# Substitutions in a nanobody against an HTH arsR-type domain-containing protein

The target was an HTH arsR-type domain-containing protein.

Target sequence: MVQFVHPARQDITLAGVLAALADPARLMIVKSLIGQKDCMSCTAAAPCPDMAKSTLSNHFRVLREAGLIHTTKQGVEHRNAVRVADINARFPGLLKTILKHADE

Starting nanobody, numbered sequentially along its chain: QVQLVESGGGMVQPGGSLRLSCAASGFTSDVYRESWVRRAPGKGPEWVSTIIPLLGTTYYADSVKGRFTISRDNAKNTLYLQMNSLKPEDTALYYCARSPVDTRRPLEFDHWGQGTQVTVSS

Backbone model:
């Protein structure tokens, strides 16, 4: 059985978060997951489709290992959610400020 | 204790406007998405609009784009839905609801208000 490894809240570091978000593609992935612009019409009874499975490779692993996302397996698909509560608890205001300036 | 209380519903003619309010208490908005959902007679729930306070972004169902505007007053902890150019099809019981932003269950609402009725008829 293969499971994804996620750092505990207290093990999330500022340097790890900043390094993971220094890539424009990863920054947009995080913003997209929070905004759920691909899945806003989903009901509570139906899971949203996975975002861009063909691009799950290295970007998602980097975000996951930095503690920015939590990945679970749901059937044959992967489900990703941004760990906003954990990041806010560790670094209050950081994620909001970064994401406000991420779009141009 | 979490509470969501809707108000501002009523009867209005087609083309008219209403502003719905949802007073929230018992939680902070930074970790939630806040939504309007409506239930027309004899139909299931239909998602209308969502605001994400963390991002300051808004989303709308296609059926209401350009006519409805979701907004939030953080000082009053109150969610609003400005409804313009109302149509008979907008007749429904309107609920405000919330869901956590870091949920593995997006759009799964963990609290709902009791709803406010909007009736659009001539």
């Amino acid at each position: 059985m293969v499971q994804f490894v996620h750092p505990a809240r207290q093990d999330i570091t500022l340097a790890g978060v900043l390094a993971a978000l220094a890539d424009p593609a990863r920054l947009m992935i995080v913003k997209s997951l929070i905004g759920q612009k691909d899945c806003m019409s989903c009901t509570a009874a139906a899971p949203c489709p996975d975002m861009a499975k063909s691009t799950l490779s290295n970007h998602f692993r980097v975000l996951r290992e930095a503690g920015l996302i939590h990945t679970t397996k749901q059937g044959v698909e992967h489900r990703n959610a941004v760990r906003v509560a954990d990041i806010n608890a560790r670094f209050p205001g950081l994620l909001k400020t970064i994401l406000k300036h991420a779009d141009e | 204790q979490v509470q969501l209380v809707e108000s501002g519903g009523g009867m209005v003619q087609p083309g008219g406007s209403l502003r719905l309010s949802c007073a929230a208490s018992g939680f902070t908005s930074d970790v939630y998405r806040e939504s309007w959902v409506r239930r027309a007679p004899g139909k299931g729930p239909e998602w209308v609009s969502t605001i994400i306070p963390l991002l300051g972004t808004t989303y709308y169902a296609d059926s209401v784009k350009g006519r409805f505007t979701i907004s939030r007053d953080n000082a009053k902890n109150t969610l609003y839905l400005q409804m313009n150019s109302l149509k008979p099809e907008d007749t429904a019981l309107y609920y405000c609801a919330r869901s956590p932003v870091d949920t593995r269950r997006p759009l799964e609402f963990d609290h709902w208000g009791q709803g406010t009725q909007v009736t659009v008829s001539s």

All structures and effects described here are predictions from a model, and none has been tested by experiment.

## Variant 1: S29F/D102F

Phenylalanine replaced both S29 in CDR1 and D102 in CDR3 of the starting nanobody, which had no reliably modelled position on the target. The result was likely a poorer binder than the start, which remained the current lead. The variant could not be placed reliably either, so no contacts explained the decline.

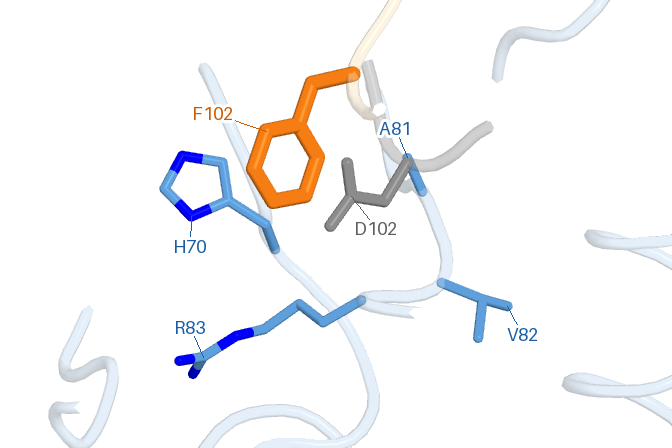
D102F, with the old binder laid onto the new pose, shows the old side chain in gray, the new one in orange and target H70, A81, V82 and R83 in blue. Each close-up shows one of several predicted models, with close polar atoms joined by dashes; a bond that most other predictions lack is treated as absent in the text.

## Variant 2: L55H

In CDR2, the binder's L55, which had no assignable partners, became the more polar histidine. In the prediction, this variant seemed to bind less strongly than the current lead and was set aside. Its binding mode was also uncertain, leaving the structural cause open.

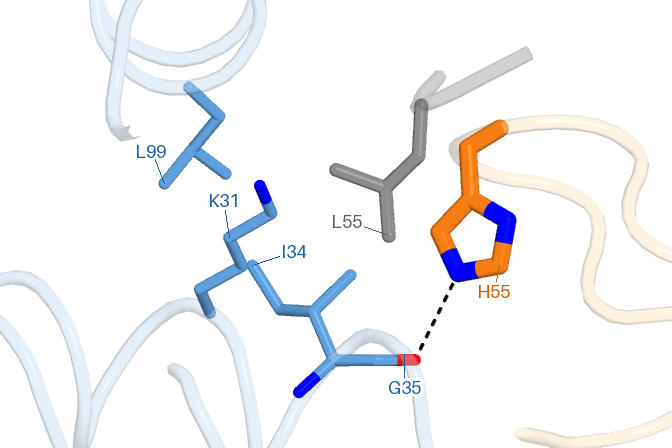
L55H is shown with target K31, I34, G35 and L99.

## Variant 3: V31D

Aspartate replaced the hydrophobic V31 in CDR1 of the still unplaced binder. Grafting V31D onto the current lead greatly improved its predicted grip, and the variant became the lead. The complex now had a well-defined arrangement, with D31 resting against target A85 and hydrogen-bonding to target N88. A carboxylate can accept a hydrogen bond from an asparagine amide, as valine cannot, and this may have anchored the loop.

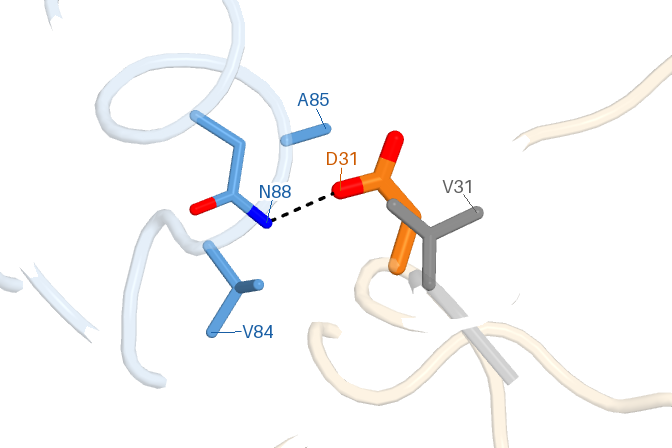
V31D is shown with target V84, A85 and N88.

## Variant 4: R104G

The binder's R104, in CDR3, hydrogen-bonded to the backbone of target P49 and touched target A81. Replacing it with glycine was predicted to leave the binder about as able to bind, and the current lead was retained. The G104 backbone bonded to target Q36, and binder R33 gained bonds to the backbone of target L33 and I34. These may have offset lost CDR3 packing and the approach of binder R105 to the like-charged target R79.

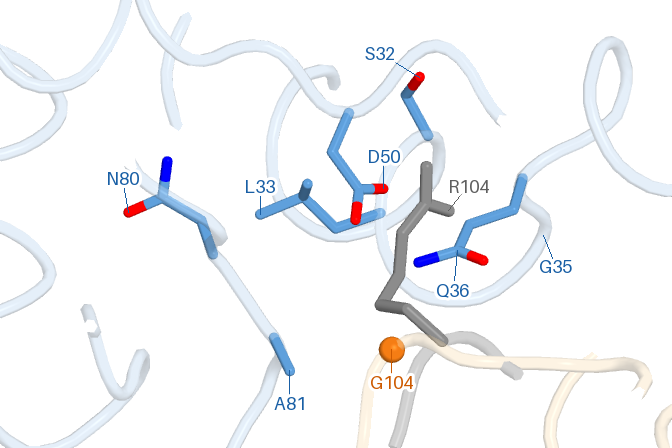
R104G is shown with target L33, Q36, D50, N80 and A81.

## Variant 5: P106I

Isoleucine replaced the CDR3 residue P106, which lay against target C48. This yielded a binder expected to grip less firmly than the current lead. I106 met target K37 instead, the nanobody shifted, and its L107 lost contact with target A44. Proline restricts the backbone, so its removal may have disturbed a useful loop shape.

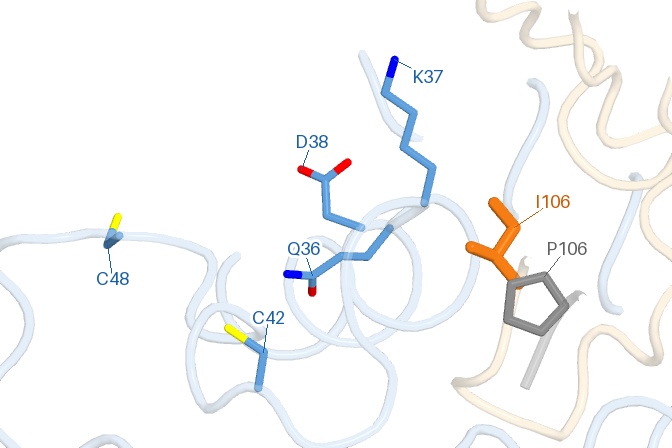
P106I is shown with target Q36, K37, D38, C42 and C48.

## Variant 6: D30V

The binder's D30, in CDR1, lay against target K96 and formed a salt bridge with it. With valine there, the binder was predicted to rank far below the current lead. The model no longer settled on a dependable complex. Valine offers the lysine neither a countercharge nor a side-chain hydrogen bond, which suggested that the ion pair helped to locate the nanobody.

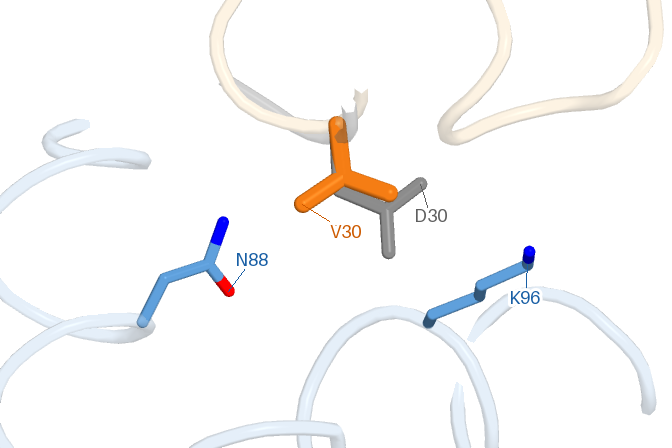
D30V is shown with target N88 and K96.

## Variant 7: P100D

Aspartate replaced P100, a CDR3 residue with no persistent target contact. The product was likely a much poorer binder than the current lead. D100 found no steady partner either, but the nanobody moved. Despite some new contacts, binder L54, Y59 and D102 lost their packing with target L99, M40 and R83, respectively. The effect was probably indirect, arising from a less constrained loop or an ill-placed charge.

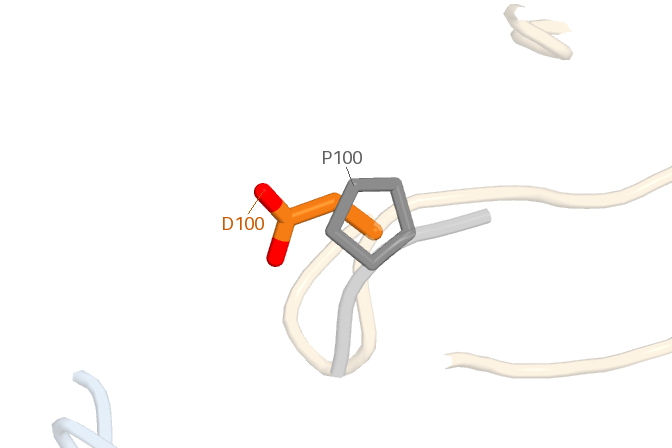
P100D is shown with no target residue near enough to be drawn.

## Variant 8: T28N

The binder's T28, in CDR1, made no lasting contact with the target and was changed to asparagine. The variant appeared in the model to bind more strongly than the current lead, and T28N was carried forward with V31D. N28 only grazed target N88, while binder I52 and P106 lost contact with target G35 and C48, respectively. The contacts did not readily explain the gain.

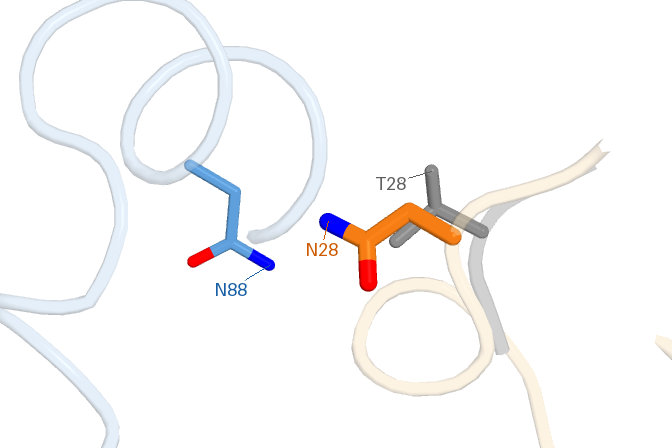
T28N is shown with target N88.

## Variant 9: R104G

Glycine again replaced binder R104, which now bonded to the backbone of target L33 and N80, touched L33, C48 and A81, and formed a salt bridge with D50. Grafting R104G onto the current lead left its computed grip about the same, and arginine was kept. The G104 backbone bonded to target R79, while binder R33, I52 and L54 gained contacts. Such compensation may explain why a well-connected side chain proved dispensable.

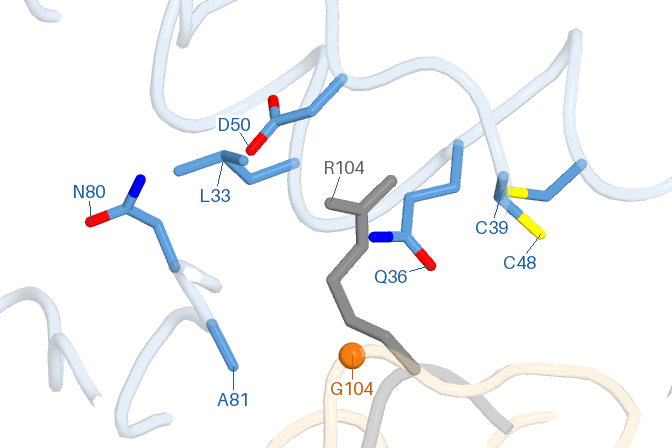
R104G is shown with target L33, C48, D50, N80 and A81.

## Variant 10: D31Q/L54W

Glutamine replaced binder D31, the partner of target A85 and N88, and tryptophan replaced the CDR2 residue L54, which nestled among target I34, V84, K96 and L99. The pair was predicted to leave the binder far less able to bind than the current lead. No trustworthy arrangement remained. The indole may have been too large for this mostly hydrophobic patch, or the longer, neutral glutamine a poor stand-in for aspartate; the effects were not separated.

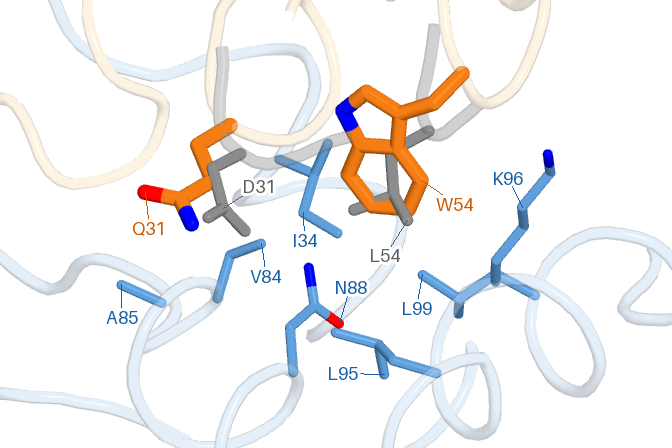
L54W and D31Q are shown with target I34, V84, A85, N88, K96 and L99.

## Variant 11: P106I

Isoleucine was again substituted for binder P106, which now rested on target Q36, C39 and M40. This yielded a binder modelled to grip less firmly than the current lead. I106 touched target M40 and S41, and binder I52 regained target G35. A decline in both backgrounds supported the inference that proline supplied a shape that hydrophobic bulk could not replace.

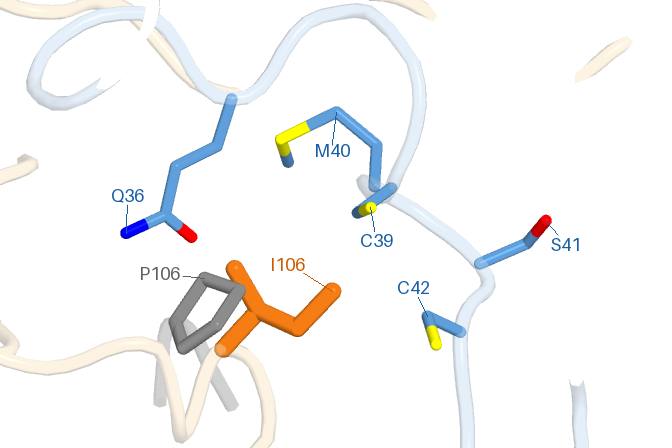
P106I is shown with target Q36, C39, M40 and S41.

## Variant 12: D30N

Binder D30, salt-bridged to target K96, became asparagine, which is similar in shape but uncharged. With D30N, the binder likely ranked below the current lead. N30 hydrogen-bonded to target K96 and, through its backbone, to target N88. Neutral hydrogen bonds apparently did not make up for the lost attraction between charges.

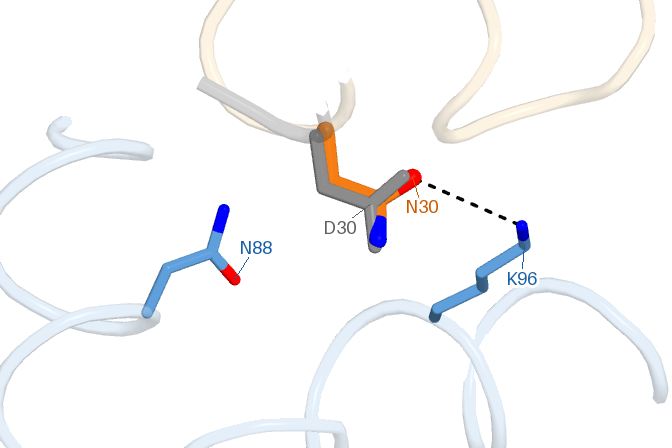
D30N is shown with target N88 and K96.

## Variant 13: Y59V

Valine replaced the CDR2 residue Y59, which lay across target Q36, K37 and M40 and hydrogen-bonded to the Q36 backbone. The result was likely a poorer binder than the current lead. V59 kept only the M40 contact, although binder R104 gained contacts elsewhere. The short side chain presumably could not cover this target loop as the aromatic ring and its hydroxyl had.

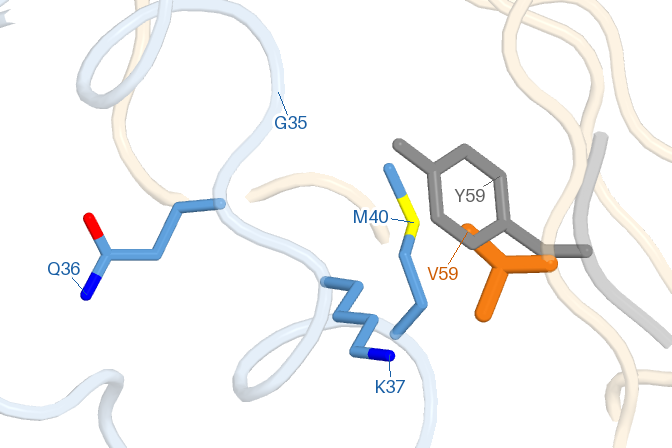
Y59V is shown with target G35, Q36, K37 and M40.

## Variant 14: N28S/R104Y

Serine replaced binder N28, which brushed target N88, and tyrosine replaced binder R104, which engaged target L33, C48, D50, N80 and A81. The variant seemed, by computation, to bind less strongly than the current lead. S28 had no stable partner, while Y104 hydrogen-bonded to target Q74 and leaned on target R79. Since glycine had been tolerated at 104, the loss of N28 or the ring's bulk was a likelier cause than the absence of arginine.

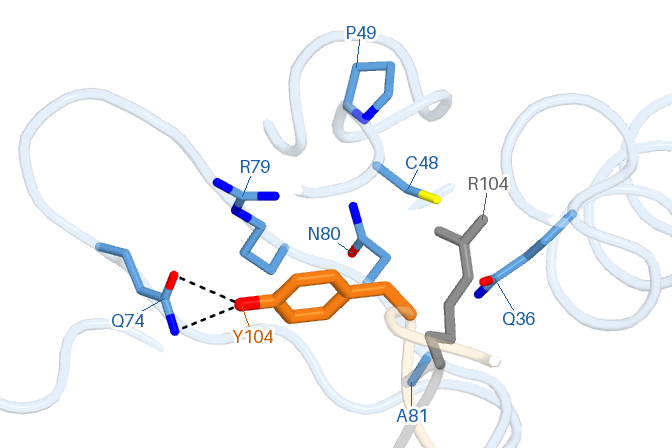
R104Y is shown with target C48, Q74, R79, N80 and A81.

## Variant 15: Y59V/R105D

Valine again replaced binder Y59, the partner of target Q36, K37 and M40, while aspartate replaced the CDR3 residue R105, which touched target T43 and A44. Grafting both onto the current lead loosened its predicted grip. V59 scarcely reached target K37, and D105 held no regular contact. Y59V had been unfavorable alone, so the charge reversal could not be assigned a cost of its own.

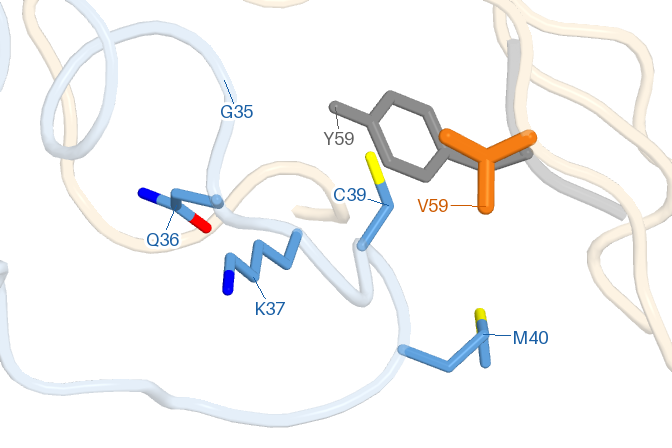
Y59V is shown with target G35, Q36, K37, C39 and M40.

## Variant 16: N28T/R104M

Binder N28, at the edge of target N88, reverted to threonine, and methionine replaced binder R104, with its bonds to target L33, N80 and D50. The combination was predicted to leave the binder much less able to bind than the current lead. T28 had no consistent contact, and M104 lay against target R79, N80 and A81 without polar bonds. Undoing T28N probably contributed, but given the tolerance of glycine at 104, the contacts did not explain so large a decline.

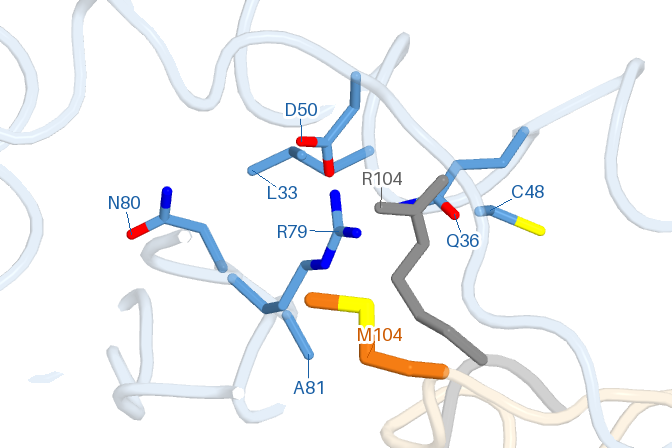
R104M is shown with target L33, D50, R79, N80 and A81.

## Variant 17: R33T

The smaller, neutral threonine replaced the CDR1 residue R33, which rested against target Q36. This yielded a binder expected to grip about as firmly as the current lead, and it was not carried forward. T33 only skimmed target Q36, but the backbone of binder V101 bonded to that residue, and binder I52 and L54 added packing. The arginine's contribution was apparently small or easily replaced.

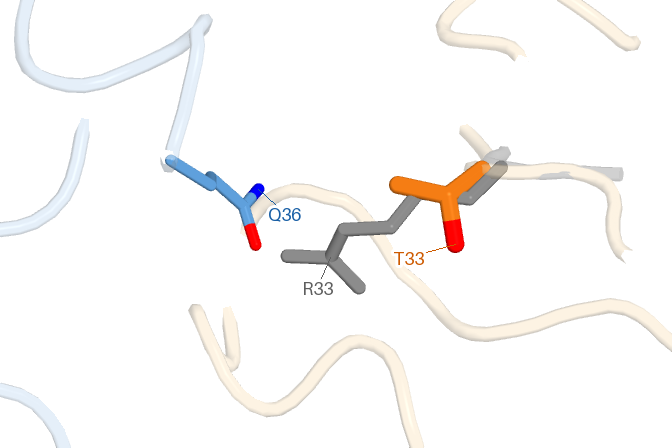
R33T is shown with target Q36.

## Variant 18: R33Y/D102F

Tyrosine replaced binder R33 beside target Q36, and phenylalanine replaced binder D102, which touched target R83 and V84 and bonded to the backbone of V84 and A85. With both, the binder likely ranked above the current lead, and it took over that role.

Y33 hydrogen-bonded to target Q36 and the backbone of I34. F102 lay against target H70, A81 and R83, and the backbones of binder F102 and T103 bonded to target R79. The ring may have suited the flat histidine and nearby aliphatic surfaces, but neither substitution was tested alone, and D102F had earlier been part of an unfavorable pair in a different background.

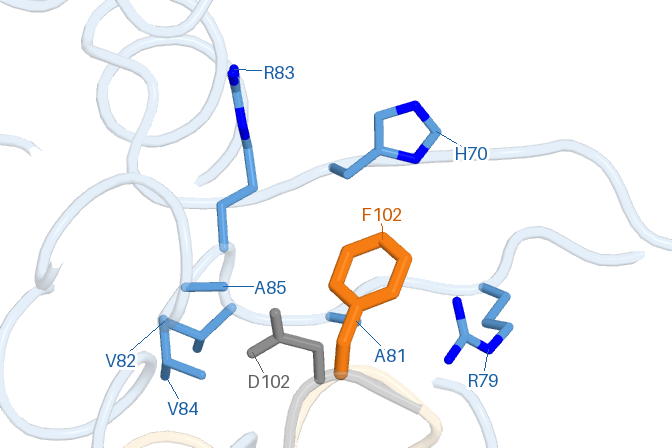
D102F is shown with target H70, R79, A81, R83, V84 and A85.

## Variant 19: D30N

In the new lead, binder D30 still paired with target K96 and was again changed to asparagine. The result was likely a far poorer binder than the current lead, and it was dropped. This time the nanobody could not be positioned with confidence. The contacts gained elsewhere had apparently not relieved the need for a negative charge here.

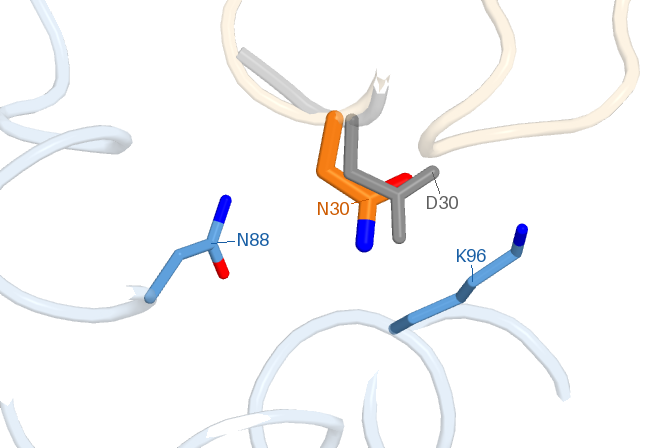
D30N is shown with target N88 and K96, with the variant laid onto the earlier design's pose.

## The design carrying T28N/V31D/R33Y/D102F

The best design overall was variant 18. It was predicted to bind far better than the starting nanobody, and its interface was modelled with confidence.

Final sequence: QVQLVESGGGMVQPGGSLRLSCAASGFNSDDYYESWVRRAPGKGPEWVSTIIPLLGTTYYADSVKGRFTISRDNAKNTLYLQMNSLKPEDTALYYCARSPVFTRRPLEFDHWGQGTQVTVSS

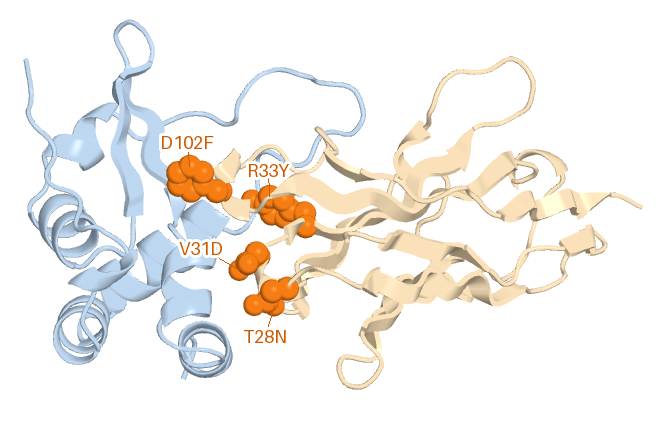
The whole final complex is shown with the target in pale blue, the binder in pale orange and the side chains that differ from the start as orange spheres.

## What the predictions favored for this target

In CDR1, the predictions favored adjacent aspartates, with D30 pairing with target K96 and D31 hydrogen-bonding to target N88. Asparagine was preferred to threonine at binder position 28, for reasons the contacts left unclear.

In CDR2, aliphatic side chains covered a hydrophobic patch: binder I52, L54 and L55 all met target I34, and the leucines also reached target L99. Tyrosine was favored over valine at position 59, where it contacted target Q36 and M40. Binder W47, T50, P106 and L107 also gathered around that methionine.

The aromatic residues Y33 and F102 were favored as a pair, the first offering hydrogen bonds near target Q36 and the second covering target H70, A81 and R83. CDR3 fared better with proline at 100 and 106, probably for its shape. Position 104 accepted arginine or glycine, whereas tyrosine and methionine appeared there only in unfavorable pairs.

The predictions argued against neutralizing D30, replacing either CDR3 proline, trimming Y59 to valine or combining D31Q with L54W, and L55H was unfavorable in the starting background. Contacts alone were an imperfect guide to importance, since the well-connected R104 side chain could be removed with little predicted effect, while changing P100, which had no steady partner, to aspartate carried a large predicted cost.